# Designing a minibinder against a topoisomerase 6 subunit A/Spo11 TOPRIM protein

The target is a topoisomerase 6 subunit A/Spo11 TOPRIM domain-containing protein from the TACK group.

Target sequence: MSLPVVILTDGDVYGEHIAMVIKSGSANAAHLRELTVPDAKWVGVWATDIEKYKLPTIPMTESDIKRCHDLKKDPRYQDGIWKKELEVFLKIKRKAELEAFSKYGLTNITDKYLPQKLELAKSL

Starting binder sequence: QLEPLPLPFPPPSNDPNVVIILVKIVGKDKNGDPAEFDVYAGGVRRRVKRSEISRFFALIRRRYRLLQ

Structure prediction before any mutation:
Amino acid sequence: MSLPVVILTDGDVYGEHIAMVIKSGSANAAHLRELTVPDAKWVGVWATDIEKYKLPTIPMTESDIKRCHDLKKDPRYQDGIWKKELEVFLKIKRKAELEAFSKYGLTNITDKYLPQKLELAKSL
Amino acid sequence: QLEPLPLPFPPPSNDPNVVIILVKIVGKDKNGDPAEFDVYAGGVRRRVKRSEISRFFALIRRRYRLLQ
């Protein structure tokens, strides 16, 4: 019926947060329930992608670290990739913008990264 | 120092079997929380506020089926 939806964000805690909001809404969105995309899959940029794709990074701010700890309290971040990626962000204390792929050329996202992530998403 | 991605940059994919949405944070509110976003889908960029983002994604999902 509906086509699969995948979400790509910056590789930081705010990117992870926005992906979750898209999937399940915010606490303030109860009256807008049809505006979520529950079957959307967040495919990147993950904290684990930083090592895997050798991405350039910048340090997390104190705000980033605080947001990670705040999100860990939310039940939606207590299993699966949502838990894993928060823990890796806190372990490495680094984040990557989508622009980090520019090290490998602007087409790297479309020709390598996304095809690999779309294939991975099929098995999720 | 990395160069910013140019806007609009090439769409992530034209795959008719999947909807790909790229979300960039482009503005924060006075508390430092993300408040404004560039959303890329189907080769189109739309700048949306935090309050509009779920509505925009639901709209894209409904329309994407019609573009096949």

Every structure here is a computed model, and every outcome a prediction rather than a measurement.

## 1. What does Pro6→Ile + Pro11→Ala do to the starting binder?

Predicted binding is unchanged, so the starting design remains the running best. Both swaps sit in a loop, where position 6 has no lasting contact and position 11 only grazes target Thr110, before and after.

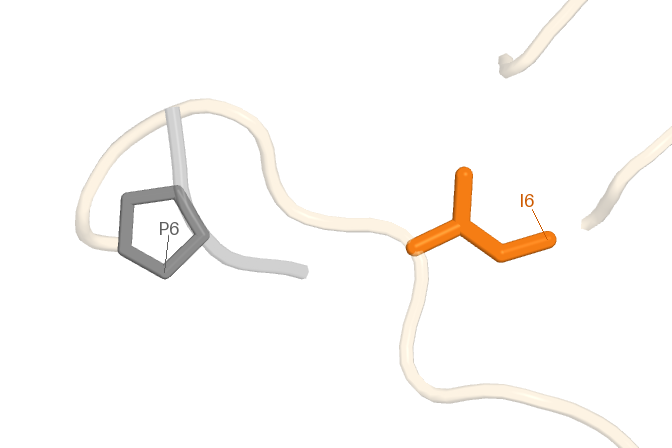
Pro6→Ile, with the old binder overlaid on the new pose, the old side chain gray and the new orange; target residues, blue in close-ups, are too distant to appear here. The close-ups each come from a single predicted structure, whose polar contacts are dashed; the text counts only contacts that most of the models share.

## 2. How does Val19→Arg + Ser51→Pro fare?

It scores below the running best, and the binder cannot be placed reliably. Val19, in the binder's first strand, had formed backbone hydrogen bonds with target Pro4 and Val6 and rested against Leu3 and Val5. Helical Ser51 had no stable contact. A charge beside nonpolar residues or a proline in the helix could be responsible.

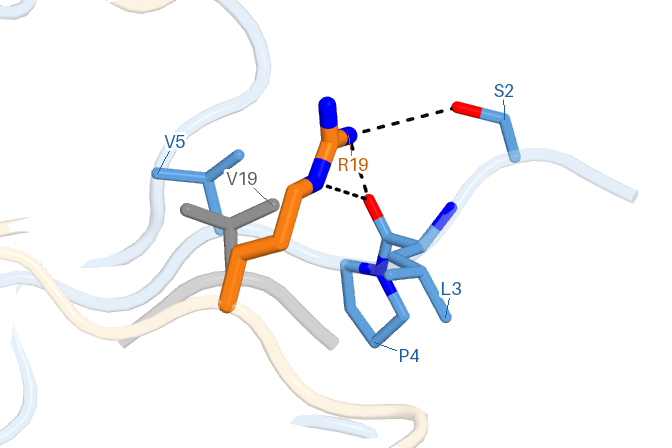
Val19→Arg beside target Ser2, Leu3, Pro4 and Val5.

## 3. What happens with Gln68→Leu?

The variant ranks about level and is set aside. The binder's last residue gives up its contact with target Leu3, suggesting that this contact contributes little.

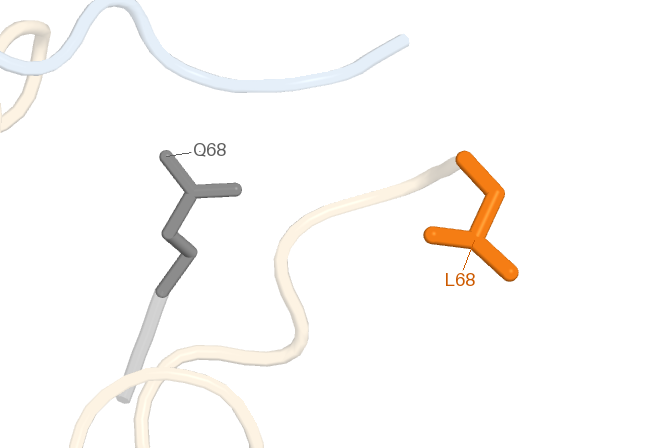
Gln68→Leu in overlay, with no target residue near enough to draw.

## 4. Where does Val18→Arg + Leu22→Phe rank?

It ranks lower, with no dependable model of the complex. Binder Val18 had nestled against target Pro4, Val6 and Leu118, and binder Leu22 against target Leu8 and Leu98. Charge at the first site or bulk at the second may disturb the strand's seating.

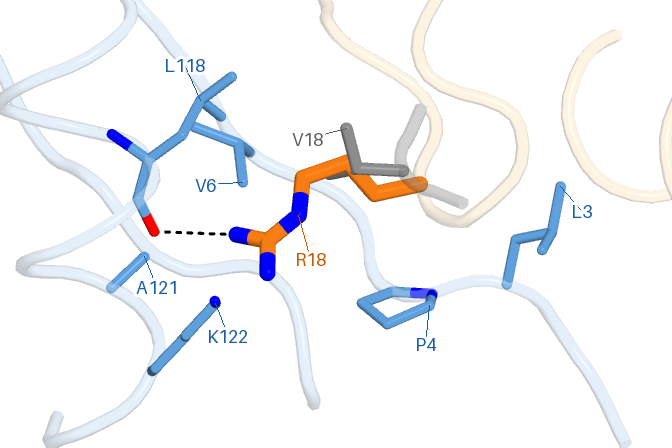
Val18→Arg with target residues including Pro4, Val6 and Leu118.

## 5. What does Asn14→Pro change?

Predicted binding is improved, and this variant becomes the running best. Asn14 had no consistent partner, whereas proline at this loop position lies against target Leu114, Pro115 and Leu118. Its nonpolar ring probably suits that patch and may also stiffen the loop. Nearby, binder Phe9 gains contact with target Ile109.

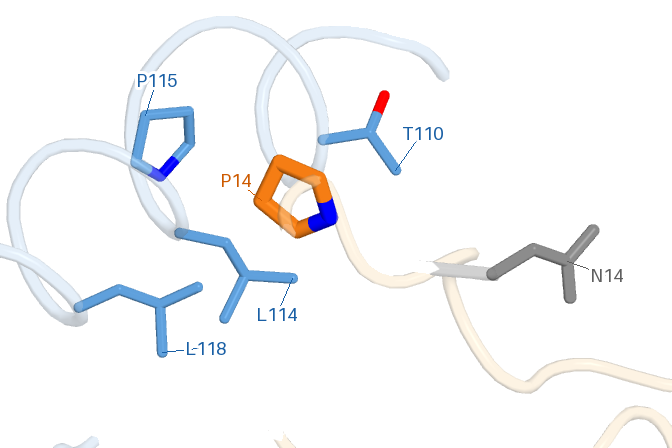
Asn14→Pro in overlay, with target Thr110, Leu114, Pro115 and Leu118.

## 6. How does Lys28→Ile + Phe37→Ser compare?

The modelled interface deteriorates. Binder position 28 still meets target Tyr14, but in the second strand serine hardly reaches target Ile18, which Phe37 had covered. Lost nonpolar packing may contribute, though neither swap is tested alone.

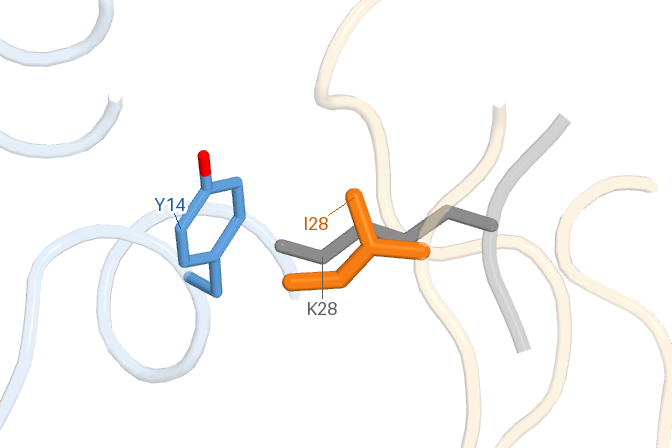
Lys28→Ile beside target Tyr14.

## 7. What follows from Asp15→His?

The swap brings a predicted loss. Histidine in this loop settles against target Leu118, which aspartate only brushed, but binder Leu2, Leu5 and Pro6 lose contact with target Ala100, Glu99 and Leu106, respectively. The local gain may come at the expense of the binder's N-terminal stretch.

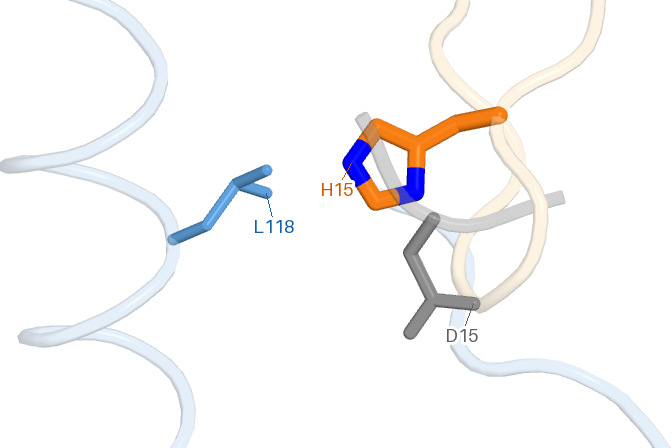
Asp15→His in overlay, with target Leu118.

## 8. How does Glu3→His + Pro6→Met fare?

Predicted binding is unchanged, and the swaps are not kept. Binder Glu3 had skimmed target Glu99 and Ser102, and binder Pro6 had leaned on target Leu106. Neither replacement holds a contact, so these loop positions appear dispensable for packing.

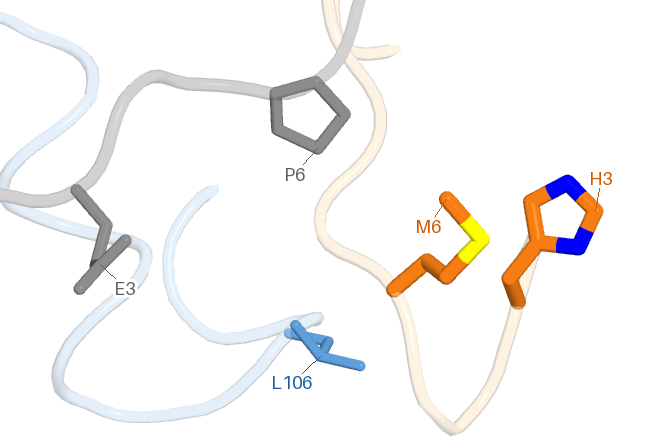
Glu3→His + Pro6→Met in overlay, with target Leu106.

## 9. What does Val23→Tyr do?

It scores below the running best. The strand keeps its backbone hydrogen bond to target Leu8, but the side chain trades target Ile18 for Ile7 and Ile22. Binder Phe57 and Ile53 lose their contacts with those same two residues, and binder Arg61 loses its hydrogen bond to target Leu3. The large ring probably crowds out the binder's own helix.

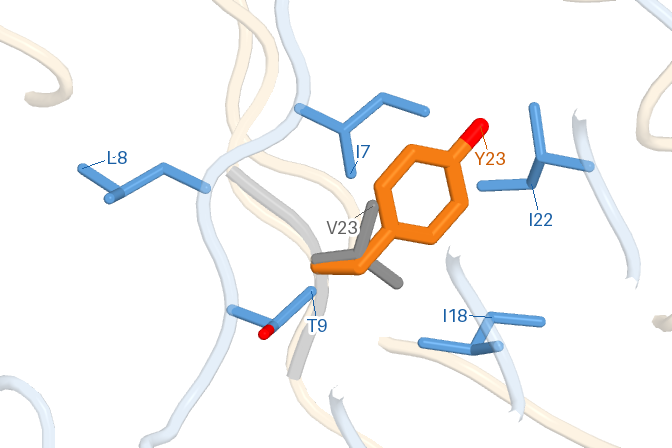
Val23→Tyr among target Ile7, Leu8, Thr9, Ile18 and Ile22.

## 10. Where does Ser54→Ala + Phe56→Val rank?

It ranks far higher and becomes the running best. In the binder's helix, Ala54 keeps serine's packing against target Leu35 and Thr36 while dropping its hydrogen bond to the Leu35 backbone. Position 56 has no regular target contact in either form. Alanine favors helices and suits a leucine neighbor, but the contacts do not explain so large a gain, and either swap could contribute.

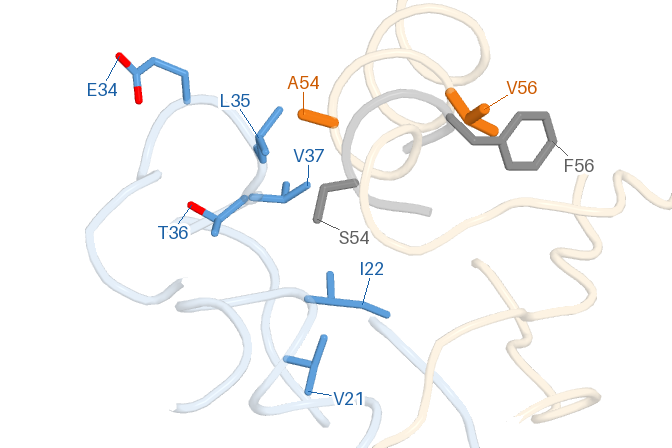
Ser54→Ala + Phe56→Val with target residues including Ile22, Leu35 and Thr36.

## 11. What happens with Ile25→Leu + Lys28→Met?

The modelled interface improves, and both first-strand swaps join the running best. Leu25 retains contact with target Tyr14 and Ile18. Met28 keeps target Tyr14 and adds Arg67, although binder Asp33 loses its salt bridge to that arginine. An uncharged side chain may sit beside arginine more easily than lysine does, but the credit belongs to the pair.

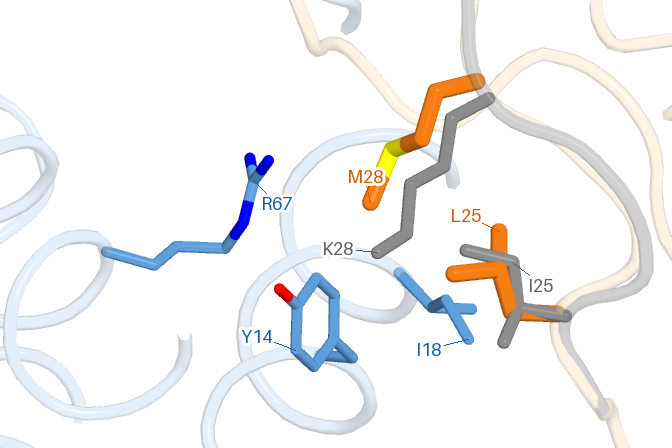
Ile25→Leu + Lys28→Met beside target Tyr14, Ile18 and Arg67.

## 12. What does Lys24→Leu change?

Predicted binding holds steady, and lysine stays. Its salt bridges from the first strand to target Asp10 and Glu99 give way to glancing contacts with Asp10, Ile18 and Leu98. Those bridges may bring little net benefit, since charged groups must shed water to pair.

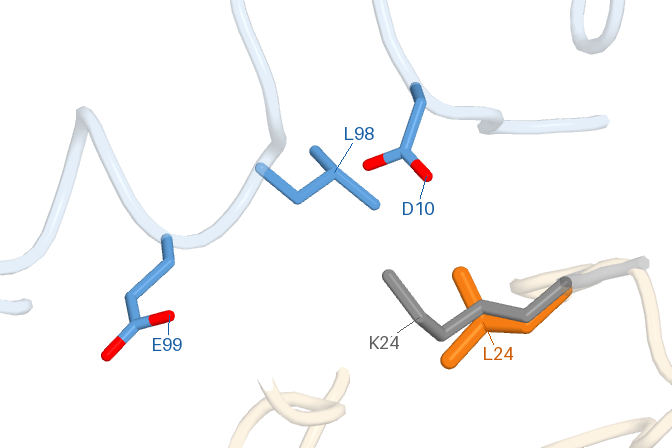
Lys24→Leu beside target Asp10, Leu98 and Glu99.

## 13. How does Ala54→Met compare?

It scores level with the running best, which keeps alanine. Both side chains rest on target Leu35, so this helix position seems to accept extra length without rewarding it.

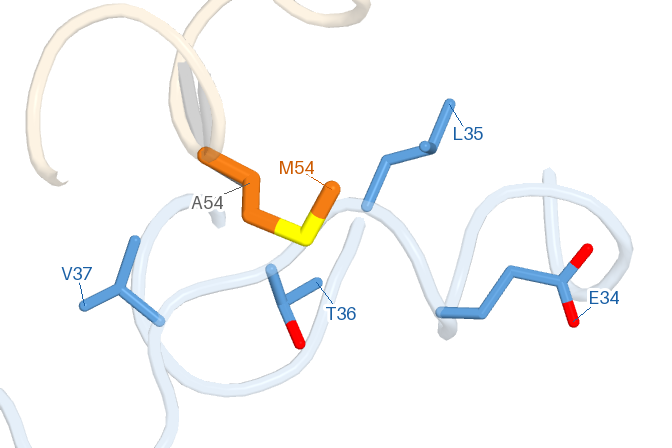
Ala54→Met beside target Glu34, Leu35, Thr36 and Val37.

## 14. What follows from Phe57→Val?

There is no clear predicted gain or loss, so phenylalanine remains. From the helix, valine still reaches target Val5 and Val37 but not Ile7 or Ile22. Binder Ile21 picks up target Ile7, perhaps compensating.

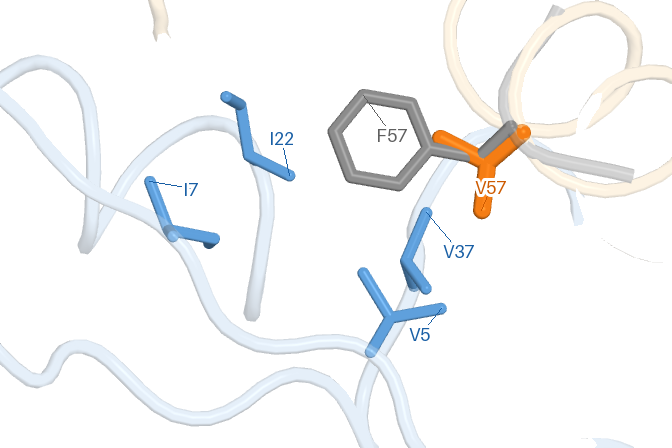
Phe57→Val among target Val5, Ile7, Ile22 and Val37.

## 15. How does Phe37→Asn + Tyr64→Asn fare?

The variant ranks about the same and is not carried forward. Binder position 37 loses most of its contact with target Ile18, while position 64 stays marginal to target Leu3. New contacts from binder Leu2 and Leu5 to target Leu98, Glu99 and Ala100 may offset the missing ring.

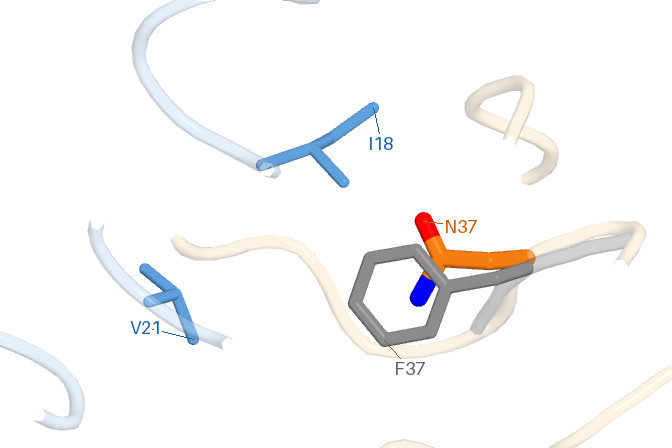
Phe37→Asn beside target Ile18 and Val21.

## 16. What does Pro14→Asp + Met28→Lys do?

Predicted binding is reduced. Binder Asp14 lets go of target Leu114, Pro115 and Leu118. Binder Lys28 hydrogen-bonds to target Tyr14 but no longer meets Arg67. A charge is plausibly a poor match for the nonpolar patch, though the swap at position 28 may share the blame.

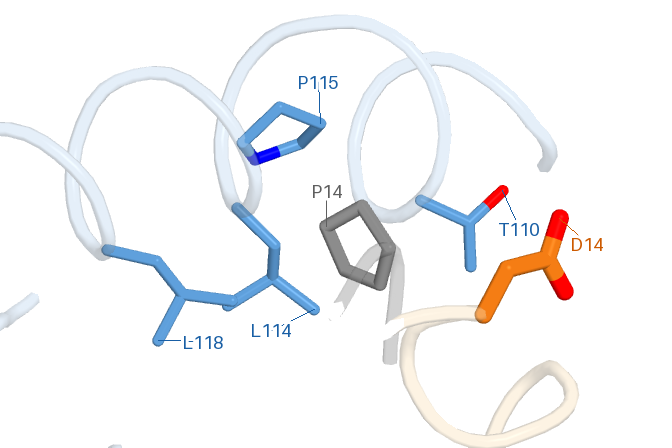
Pro14→Asp with target Thr110, Leu114, Pro115 and Leu118.

## 17. Where does Val19→Tyr + Leu22→Ile rank?

It ranks lower than the running best. Binder Tyr19 preserves valine's backbone hydrogen bonds and its packing with target Leu3 and Val5, while binder Ile22 keeps target Leu98 and adds Leu8. These contacts leave the loss unexplained.

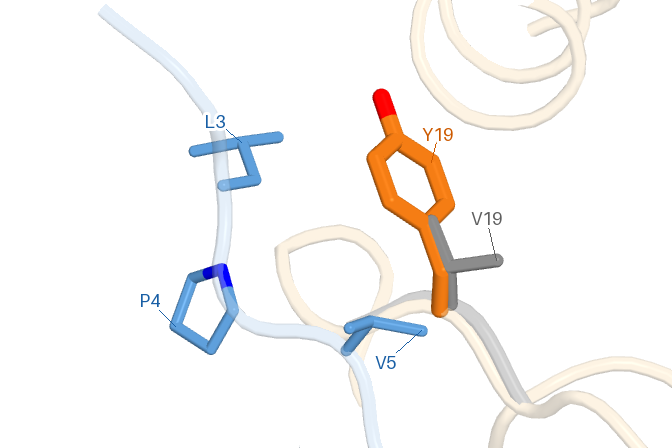
Val19→Tyr beside target Leu3, Pro4 and Val5.

## What the predictions favor

The overall best carries Asn14→Pro + Ile25→Leu + Lys28→Met + Ser54→Ala + Phe56→Val. It ranks far above the start, and its interface is modelled with confidence.

Its sequence: QLEPLPLPFPPPSPDPNVVIILVKLVGMDKNGDPAEFDVYAGGVRRRVKRSEIARVFALIRRRYRLLQ

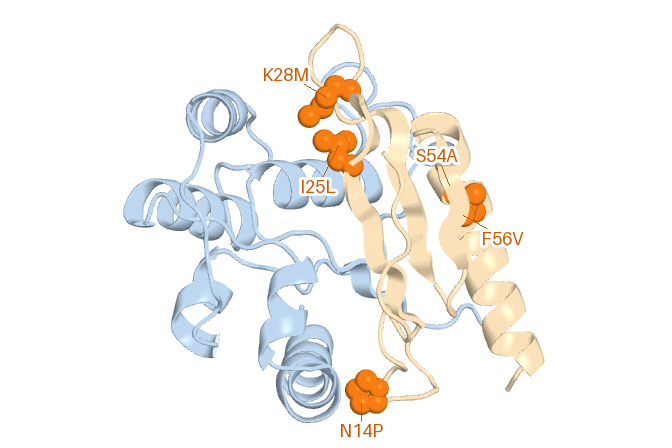
The whole final complex, with the target pale blue, the binder pale orange and side chains that differ from the start as orange spheres.

The predictions favor a binder strand whose positions 19, 21 and 23 hydrogen-bond to the backbone of target Pro4, Val6 and Leu8. Aliphatic side chains suit this stretch. Tyrosine at 23 is disfavored, as are the paired swaps that bring arginine to 18 or 19, or an aromatic ring to 19 or 22.

Around that strand, the models favor largely nonpolar contacts: binder Pro14 on target Leu114, Pro115 and Leu118, and the binder's Leu25 and Met28 together over target Tyr14, Ile18 and Arg67. In the binder's helix, they favor alanine or methionine at 54, facing target Leu35, in combination with Val56.

The salt bridges of binder Lys24, the ring of Phe57 and the terminal Gln68 can each be given up at little predicted cost. Swaps to avoid are those that add a local contact while displacing others, as His15 and Tyr23 do in the binder.